# A nanobody against the strands and loops of a cyanobacterial thioesterase

The target, a thioesterase superfamily protein from Cyanobacteriota: MSAIVYSEDREVQPQHCDVQNHLNNVVYVQWIQEIAIAAYRSKGYTREFDEKNQIIWFVRRHEVDYLAPAFVGDMIRLTTWVERGTLSTFFRQVEFMRVSDQKMMCRSLTEWCYFDANRNRPTKIPNEIKDVFLPDD

The starting nanobody: QVQLVETGGGLVQAGGSLRLSCATSGFTSRISTMGWYRQAPGKERELVASINFDGITDYADSVKGRFTISRDNAKNTISLEMNSLKPDDTAVYYCNITPLGSGGKQNWGQGTQVTVSS

This is the structural model for those sequences.
Amino acid sequence: MSAIVYSEDREVQPQHCDVQNHLNNVVYVQWIQEIAIAAYRSKGYTREFDEKNQIIWFVRRHEVDYLAPAFVGDMIRLTTWVERGTLSTFFRQVEFMRVSDQKMMCRSLTEWCYFDANRNRPTKIPNEIKDVFLPDD
Amino acid sequence: QVQLVETGGGLVQAGGSLRLSCATSGFTSRISTMGWYRQAPGKERELVASINFDGITDYADSVKGRFTISRDNAKNTISLEMNSLKPDDTAVYYCNITPLGSGGKQNWGQGTQVTVSS
């Protein structure tokens, strides 16, 4: 079973840029979280569904490589998938590619921990969720 | 070993058509994006058309409405249909593949010459 791959295109706007007119490194991190959530939601795990089922995800760590500057007007394709997992953690990749020349602007790996709110600690990701997002091995 | 082999180049009169093909082999990773680039003498290589893993296509403004990229997963090929060719389309055309999760590593073919005479 192949991993789910999800993508969105976003245009760099002036409000996304720093004083050097480059896409702000903090905005990259914001978009990393947003596309991860969008990918998750695309499979029916809505906010309402998670609340009813007491599903909580916690980001423990972002690793981000800033590879090239992006400028106002650049169209950036964000692509995301879960690369691997442990019992309690998905390791999710995000790649940022400029559409006009296919240049990689940024890549990241984010640790998303499945969390037991009653015990206030990470817990096993249900097999149903693993089967949707992880490749067979 | 990854291999990309372009075919279909040649000499054509302005207003004519050509179809380029790229045979791909040796990939063990999922492919993020496939595309065609071109490079004219004295110019930088430029993206002409791309098709990503879910079939979304993108085109350079200079070729929109005239060129069509497509792929055939059964034959492991990508194609570029080029219509209404102009002398400005004269270039070496290169097939390109970027594997998913590669950090943007591009894999290139040898190129095929397209020459459009007036």
């Amino acid at each position: 079973m192949s991993a789910i791959v999800y993508s969105e295109d976003r245009e760099v706007q002036p409000q996304h840029c720093d004083v050097q007119n480059h896409l702000n490194n903090v905005v990259y991190v914001q978009w990393i979280q947003e596309i991860a959530i969008a990918a998750y939601r695309s499979k029916g795990y809505t906010r309402e569904f998670d609340e009813k089922n007491q599903i909580i995800w916690f980001v423990r760590r972002h690793e981000v490589d800033y590879l090239a500057p992006a400028f106002v007007g650049d169209m950036i394709r964000l692509t995301t998938w879960v690369e691997r997992g442990t019992l309690s953690t998905f390791f999710r990749q995000v790649e940022f590619m400029r559409v006009s020349d296919q240049k990689m602007m940024c890549r990241s790996l984010t640790e998303w921990c499945y969390f037991d709110a009653n015990r206030n600690r990470p817990t096993k990701i249900p097999n149903e969720i693993k089967d949707v997002f992880l490749p067979d091995d | 070993q990854v291999q990309l082999v372009e075919t279909g180049g040649g000499l054509v009169q302005a207003g004519g058509s050509l179809r380029l093909s790229c045979a791909t082999s040796g990939f063990t990773s999922r492919i993020s994006t496939m595309g065609w680039y071109r490079q004219a003498p004295g110019k930088e290589r430029e993206l002409v058309a791309s098709i990503n893993f879910d079939g979304i296509t993108d085109y350079a403004d200079s070729v929109k409405g005239r060129f069509t990229i497509s792929r055939d997963n059964a034959k492991n090929t990508i194609s570029l249909e080029m219509n209404s060719l102009k002398p400005d389309d004269t270039a070496v055309y290169y097939c390109n593949i970027t594997p998913l999760g590669s950090g943007g590593k591009q894999n290139w073919g040898q190129g095929t010459q397209v020459t459009v005479s007036s």

On the target, the site spans strands carrying Ser7, Arg77, Thr79, Trp81, Glu95, Met97 and Gln102, plus loops around Val5 and Val99 to Asp101. The nanobody meets it with CDR2, CDR3 and framework residues Tyr37 and Leu47. Numbering is sequential along each chain, not an antibody scheme.

Nothing here is measured: the structures are computed, and every verdict on binding is inferred from them. Each step replaces nanobody residues in the working design, meaning the best one so far.

## CDR2 and its neighbouring loops

Step 1 puts valine in place of Ile56 and tyrosine in place of Asp58, both in CDR2. Ile56 grazes the target's Arg77, while Asp58 forms a salt bridge with it and lies against Val99. The pair is predicted to boost binding greatly and enters the working design. Val56 brushes the target's Asp9 and Arg77, and Tyr58 rests on its Val99 and Ser100. Covering that loop with a ring may be worth more than the salt bridge, though valine could contribute too.

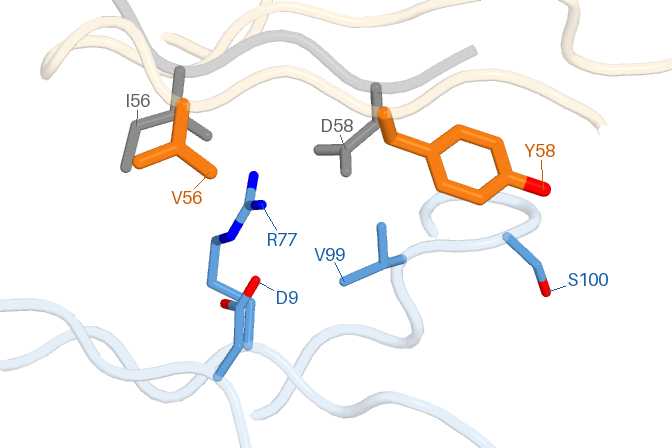
Tyrosine in place of Asp58 and valine in place of Ile56 near target Asp9, Arg77, Val99 and Ser100, with old side chains gray, new ones orange and target residues blue. Dashes in these pictures mark polar contacts in a single prediction; only those that persist from model to model count as bonds in the text.

Step 2 tries asparagine in place of Thr33 (CDR1), leucine in place of Phe53 (CDR2) and tryptophan in place of Gly104 (CDR3). On the target, Thr33 skims Met97 and Gln102, Phe53 lies on Val5 and Ser7, and Gly104 just reaches Met104. The set is predicted to be strongly deleterious. No reliable complex emerges, so contacts cannot tell us why.

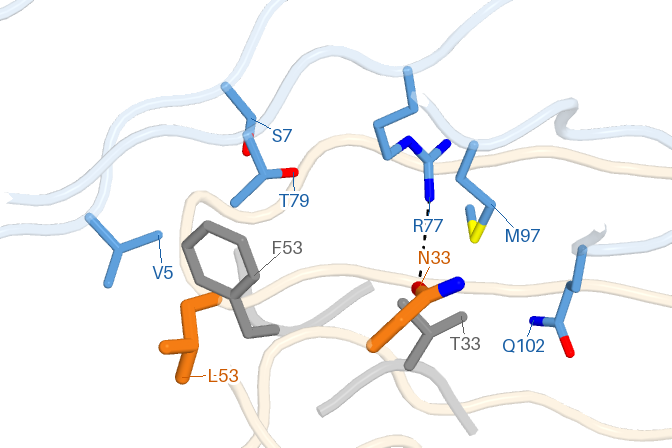
Asparagine in place of Thr33 and leucine in place of Phe53, with target Val5, Ser7, Met97 and Gln102.

In step 3, phenylalanine goes in place of Tyr58, which covers the target's Val99 and Ser100, and aspartate in place of CDR3's Gly101, whose backbone hydrogen-bonds to the target's Glu95. Predicted binding diminishes sharply, and the placement becomes uncertain. A carboxylate beside Glu95 could be repelled, but the missing tyrosine hydroxyl may also matter.

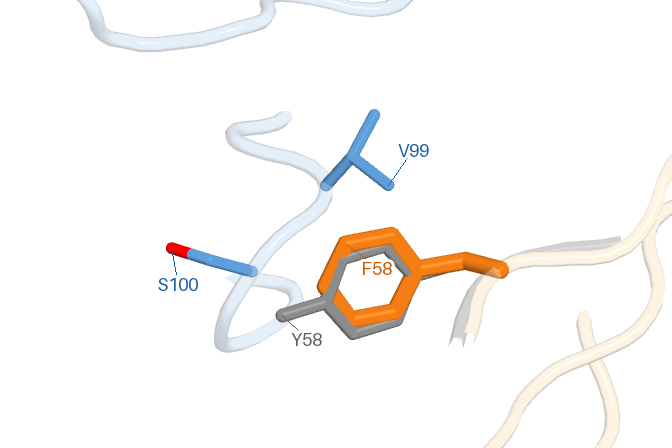
Phenylalanine in place of Tyr58, overlaid on the earlier pose beside target Val99 and Ser100.

Step 4 works on CDR3, with isoleucine in place of Leu100 and aspartate in place of Gln106. Leu100 sits against the target's Val5, Thr79 and Trp81, and Gln106 hydrogen-bonds to its Gln102. This is predicted to diminish binding severely. With no trustworthy pose, I can only guess that the shorter, charged aspartate cannot stand in for glutamine.

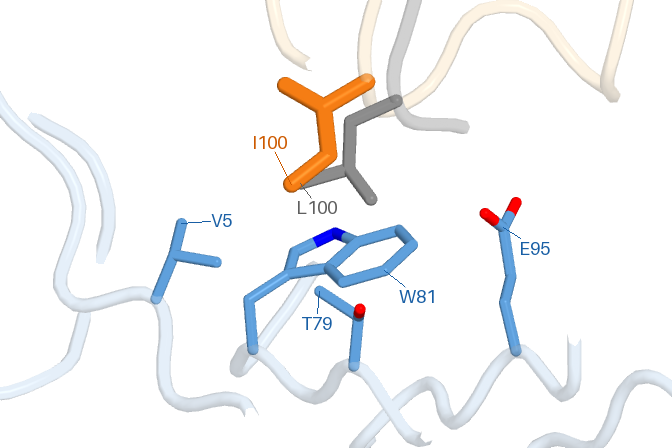
Isoleucine in place of Leu100, overlaid on the earlier pose near target Val5, Thr79 and Trp81.

Step 5 enlarges CDR2 side chains: tyrosine in place of Ser50, which lightly touches the target's Gln102, and tryptophan in place of Tyr58, on its Val99 and Ser100. The prediction is strongly deleterious, and no convincing arrangement is found. Crowding is a plausible cause.

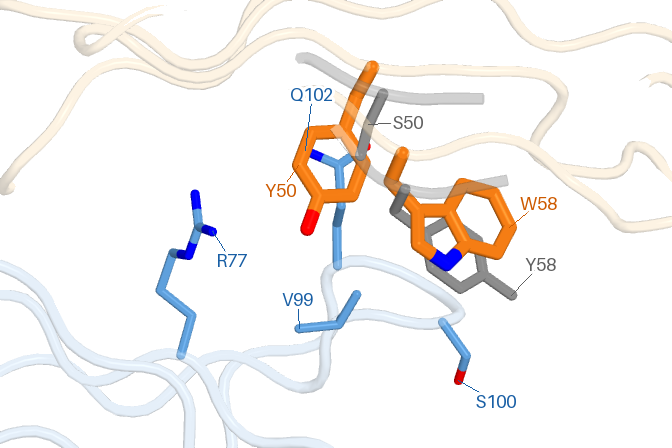
Tyrosine in place of Ser50 and tryptophan in place of Tyr58, with target Val99, Ser100 and Gln102.

Step 6 has glutamate in place of Asp54 and proline in place of Gly104, residues that only graze the target's Ser7 and Met104, respectively. Together they are predicted to diminish binding heavily. The pose is too uncertain to explain this, although proline might forbid a loop shape that glycine allows.

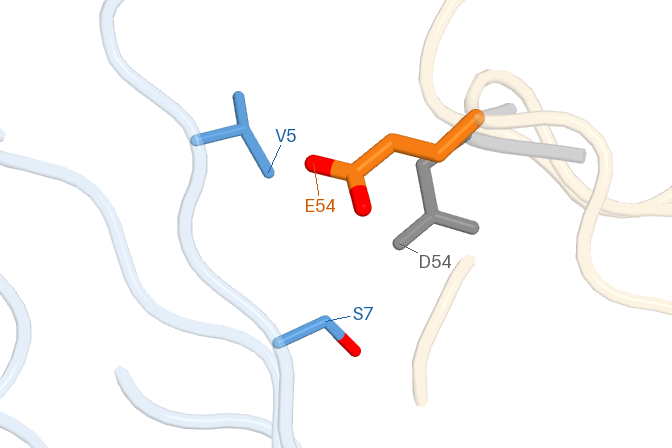
Glutamate in place of Asp54, overlaid on the earlier pose near target Val5 and Ser7.

## The CDR2 tip beside the target's Arg77 and Ser7

Step 7 is a single replacement, phenylalanine in place of Asn52, which leans on the target's Arg77. It is predicted to be beneficial and is kept. The ring lies against both Arg77 and Val99 of the target. The nanobody's Asp54 also gains a salt bridge with Arg77, and its Ser50 a hydrogen bond to Gln102. A flat, nonpolar ring probably suits a patch formed by an arginine's long side chain and a valine.

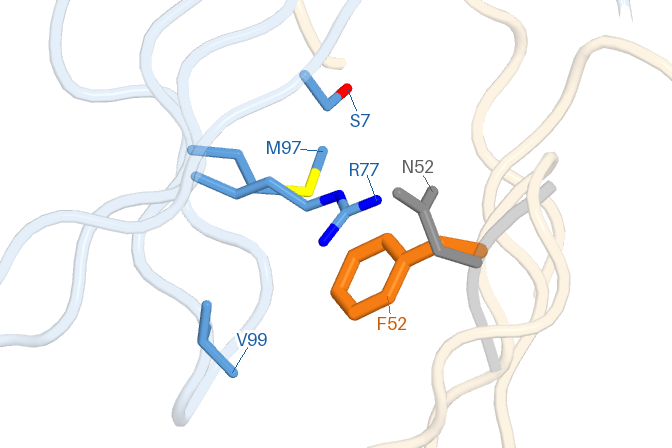
Phenylalanine in place of Asn52, with target Arg77, Met97 and Val99.

Step 8 puts leucine in place of that Phe52 and tyrosine in place of Phe53, which rests on the target's Val5 and Ser7. A large drop in binding is predicted. Tyr53 meets the target's Val5 and Thr79 and hydrogen-bonds to Ser7, but Leu52 hardly reaches Arg77 and leaves Val99. Framework packing on the target's Ser100 and Gln102 also goes. Leucine may be too small to replace the ring.

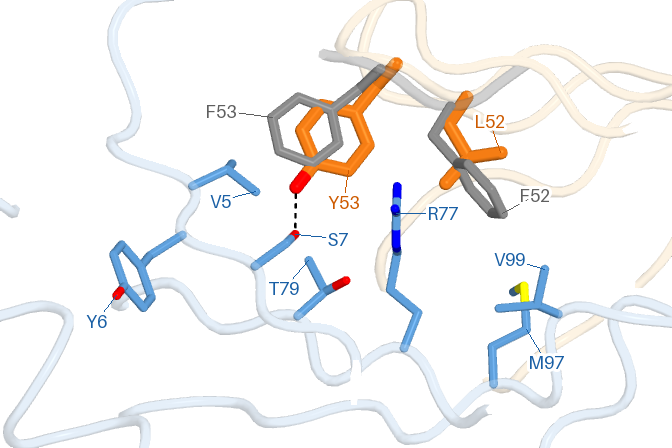
Leucine in place of Phe52 and tyrosine in place of Phe53, with target Val5, Ser7, Arg77 and Val99.

Step 9 pairs tyrosine in place of Phe53 with glutamine in place of CDR3's Thr98, which skims the target's Met97 and Gln102. This combination is predicted to boost binding, and both replacements carry forward. Tyr53 keeps the old packing while hydrogen-bonding to the target's Ser7 side chain and the backbone of Val5 and Ser7. Gln98 bonds to the backbone of the target's Gln102, and the backbone of the nanobody's Met34 engages that residue too. Either replacement could be responsible, but the result points to Leu52 as the likelier problem in step 8.

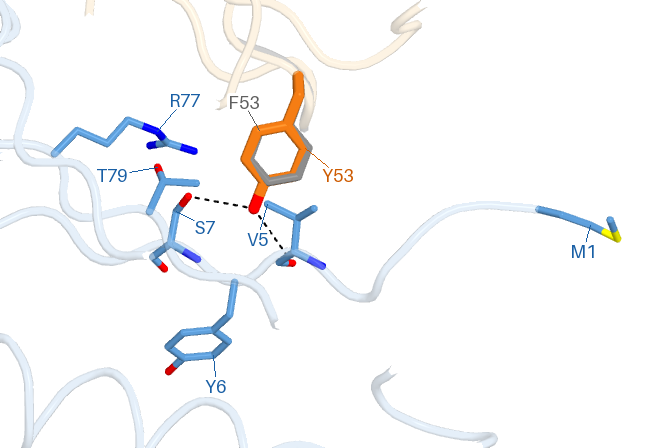
Tyrosine in place of Phe53, with target Val5, Tyr6 and Ser7.

## CDR3 near the target's Trp81, and position 33

Step 10 brings threonine in place of Val56, glutamate in place of Leu100 and methionine in place of Gly101. On the target, these positions respectively brush Arg77, cover Val5, Thr79 and Trp81, and bond through the backbone to Glu95. The trio is predicted to be highly deleterious and yields no dependable pose. A charge on that largely nonpolar patch near Glu95 is one suspect, and losing glycine is another.

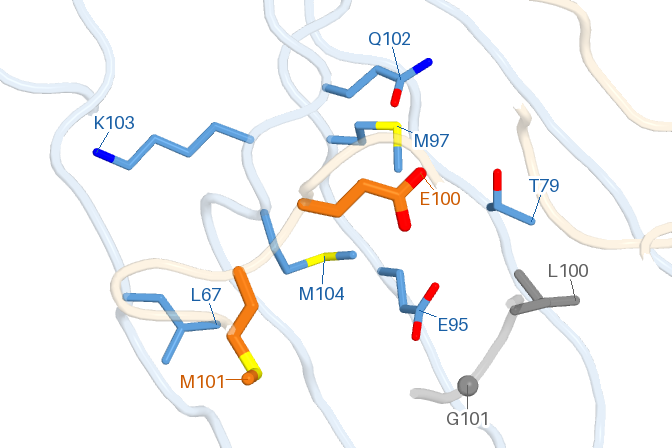
Glutamate in place of Leu100 and methionine in place of Gly101, overlaid on the earlier pose near target Thr79, Glu95 and Met97.

Step 11 tests only glutamine in place of Leu100, the residue covering the target's Val5, Thr79 and Trp81. Binding is predicted to diminish. Gln100 retains just the contact with Trp81, and its polar amide is probably a poor match for this greasy surface.

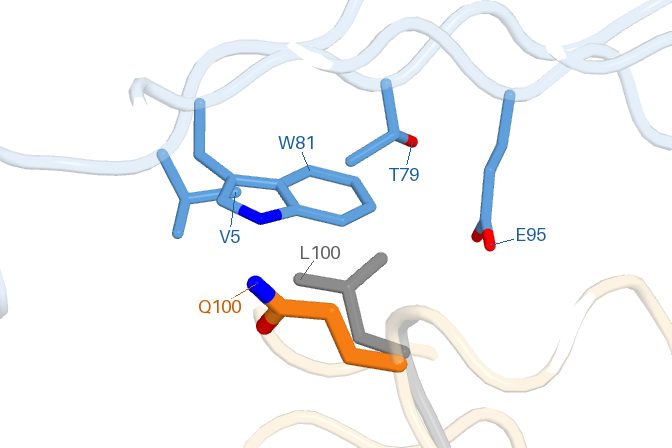
Glutamine in place of Leu100, with target Val5, Thr79 and Trp81.

Step 12 is serine in place of Thr33, which by now presses on the target's Met97 and Gln102. The replacement is predicted to be neutral and is not adopted. Ser33 hydrogen-bonds to the target's Gln102, and the backbone of Gly103 to its Glu95. However, the nanobody's Met34 and Ser50 lose their bonds to Gln102, and Leu100 leaves the target's Thr79. Gains and losses seem to cancel.

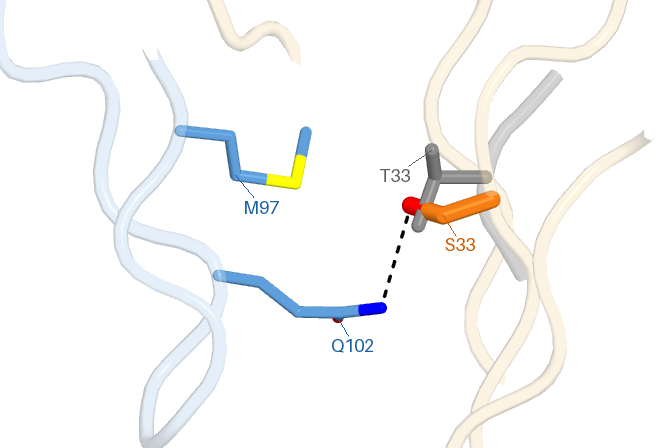
Serine in place of Thr33, with target Met97 and Gln102.

Step 13 combines isoleucine in place of Leu100 with tyrosine in place of Gly103, which sits loosely by the target's Leu67, Glu95, Met104 and Arg107. Predicted binding is essentially unchanged, so the working design stands. Ile100 keeps only the target's Trp81, while Tyr103 lies against its Arg107, perhaps compensating. Since isoleucine is tolerated here, Asp106 looks the likelier culprit in step 4.

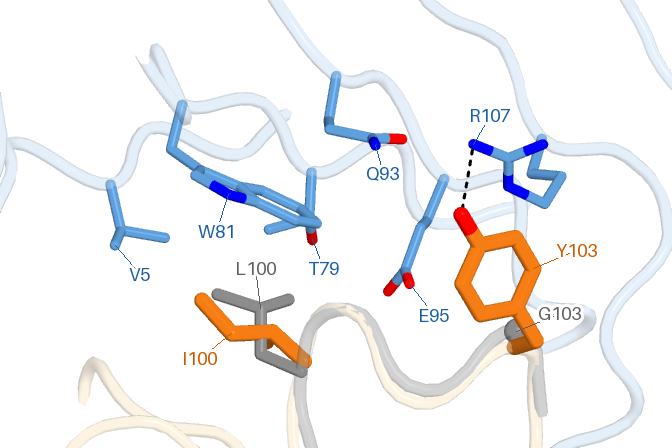
Isoleucine in place of Leu100 and tyrosine in place of Gly103, with target Trp81, Glu95 and Arg107.

## CDR1 and CDR2 around the target's Gln102

Step 14 uses leucine in place of Thr33, on the target's Met97 and Gln102, and tyrosine in place of Phe52, on its Arg77 and Val99. The pair is predicted to be deleterious. Leu33 keeps threonine's partners, while Tyr52 trades Val99 for a hydrogen bond to the target's Gln102. The nanobody's Met34, Tyr53 and Leu100 all lose contacts, suggesting that added bulk shifts the fit.

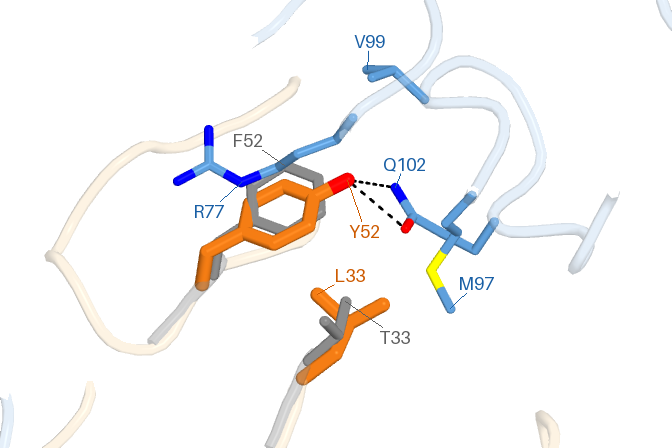
Leucine in place of Thr33 and tyrosine in place of Phe52, with target Arg77, Met97, Val99 and Gln102.

Step 15 introduces methionine in place of Thr33, histidine in place of Val56 and tyrosine in place of Gly103. Of these, only Thr33 is firmly against the target, while the others graze Arg77 and the Arg107 area. Here binding is predicted to diminish steeply. His56 rests on the target's Arg77 and Tyr103 hydrogen-bonds to its Asp65 and Arg107, but Met33 misses Met97 and Tyr53 loosens on Ser7. New peripheral contacts apparently cannot repay a disturbed centre.

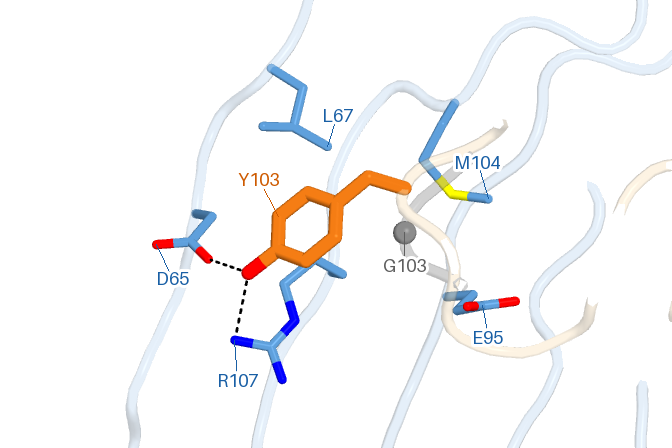
Tyrosine in place of Gly103, with target Asp65, Glu95 and Arg107.

Step 16 sets asparagine in place of Arg30, glutamine in place of Gly35 and glutamine in place of Tyr53. Arg30 and Gly35 skim the target's Met1 and Gln102, respectively, and Tyr53 is bonded to its Val5 and Ser7. The predicted effect is deleterious. Asn30 makes no lasting contact, Gln53 keeps only Val5, and Gln35 and Phe52 meet the target's Gln102 as Thr33 loses its packing. Giving up tyrosine's hydrogen bonds probably contributes.

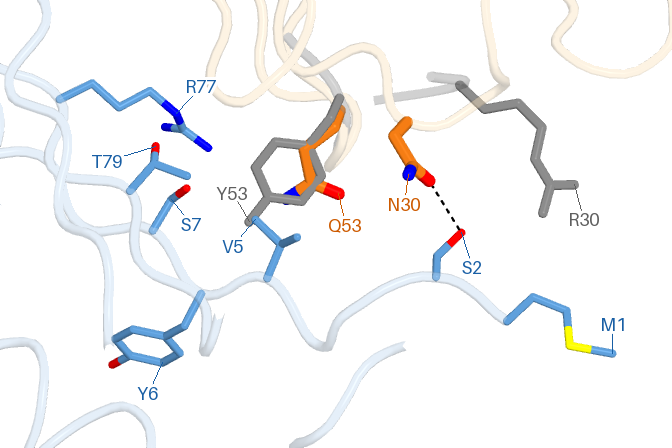
Asparagine in place of Arg30 and glutamine in place of Tyr53, with target Met1, Val5 and Ser7.

Step 17 has glutamine in place of Tyr53 again, with arginine in place of Ser50 and asparagine in place of Gly101. The latter two residues hydrogen-bond to the target's Gln102 and Glu95, respectively. The set is predicted to be severely deleterious. Arg50 bonds to the target's Gln102 and Val99 backbone, and Asn101 adds contact with Trp81 while holding Glu95. But Gln53 again keeps only Val5, and Tyr37 loses the target's Asp101 backbone, possibly because arginine wedges the surfaces apart.

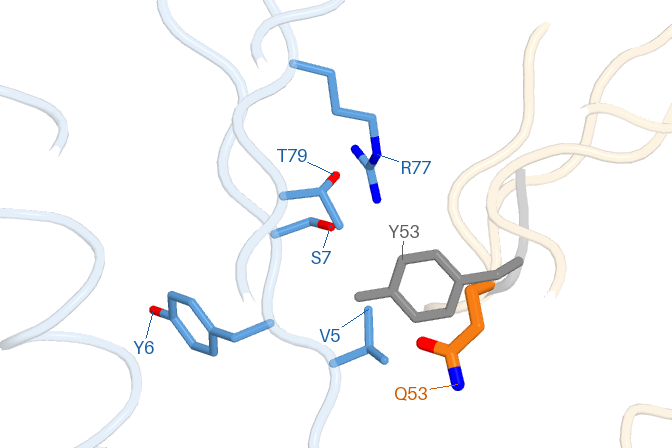
Glutamine in place of Tyr53, with target Val5, Tyr6 and Ser7.

Step 18 makes leucine in place of Ser32, serine in place of Met34 and phenylalanine in place of Pro99. Ser32 and Pro99 have no consistent partner, while Met34's backbone bonds to the target's Gln102. These replacements are predicted to boost binding, and all are kept. Leu32 lands on the target's Thr79, which Leu100 vacates, while Ser34 only brushes Gln102 and Phe99 makes no stable contact. Arg30 gains a hydrogen bond to the target's Ala3 backbone, and Thr33 and Ser50 engage Gln102 more closely. The loops may be better seated, though the credit cannot be divided.

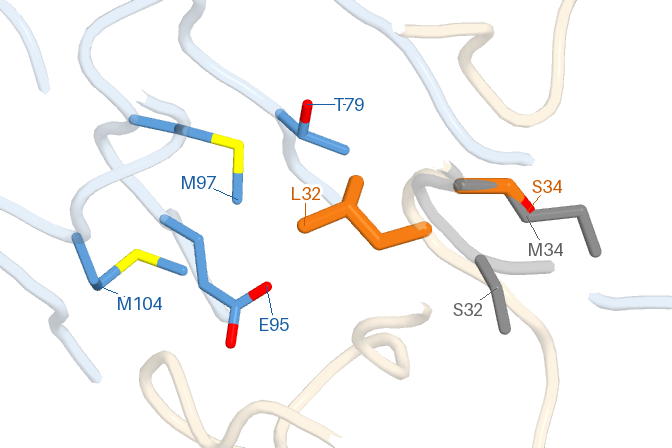
Leucine in place of Ser32 and serine in place of Met34, with target Thr79, Glu95 and Met97.

## The whole interface

The step 18 design is the best overall, with a confidently modelled interface and far better predicted binding than the start. Its sequence: QVQLVETGGGLVQAGGSLRLSCATSGFTSRILTSGWYRQAPGKERELVASIFYDGVTYYADSVKGRFTISRDNAKNTISLEMNSLKPDDTAVYYCNIQFLGSGGKQNWGQGTQVTVSS

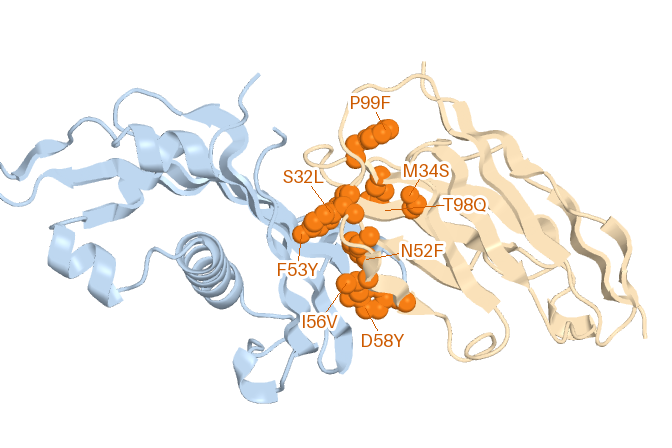
The final complex, with the target pale blue, the nanobody pale orange and side chains that differ from the start as orange spheres.

The predictions favor an aromatic CDR2. In the final model, Phe52 covers the target's Arg77 and Met97, Tyr53 bonds along its Val5 and Ser7, and Tyr58 rests on its Val99 while hydrogen-bonding to Asp9 and Arg77. The nanobody's Asp54 supplies the countercharge for Arg77.

Around the target's Gln102, they favor compact residues at nanobody positions 33 and 50, supported by Tyr37, Leu47 and Gln98. The target's Val5, Thr79 and Trp81 suit nonpolar side chains such as Leu32 and Leu100. Its Glu95 is held by the backbone of nanobody residues 101 to 103, with glycine the safest choice at 101.

Avoid polar side chains at nanobody position 100. Be wary, too, of bulk at 33 or 50, losing the ring at 52 or 53, and replacing Gly101 or Gly104, though those warnings come from combined replacements. Extra contacts tend not to improve predicted binding when they cost existing ones.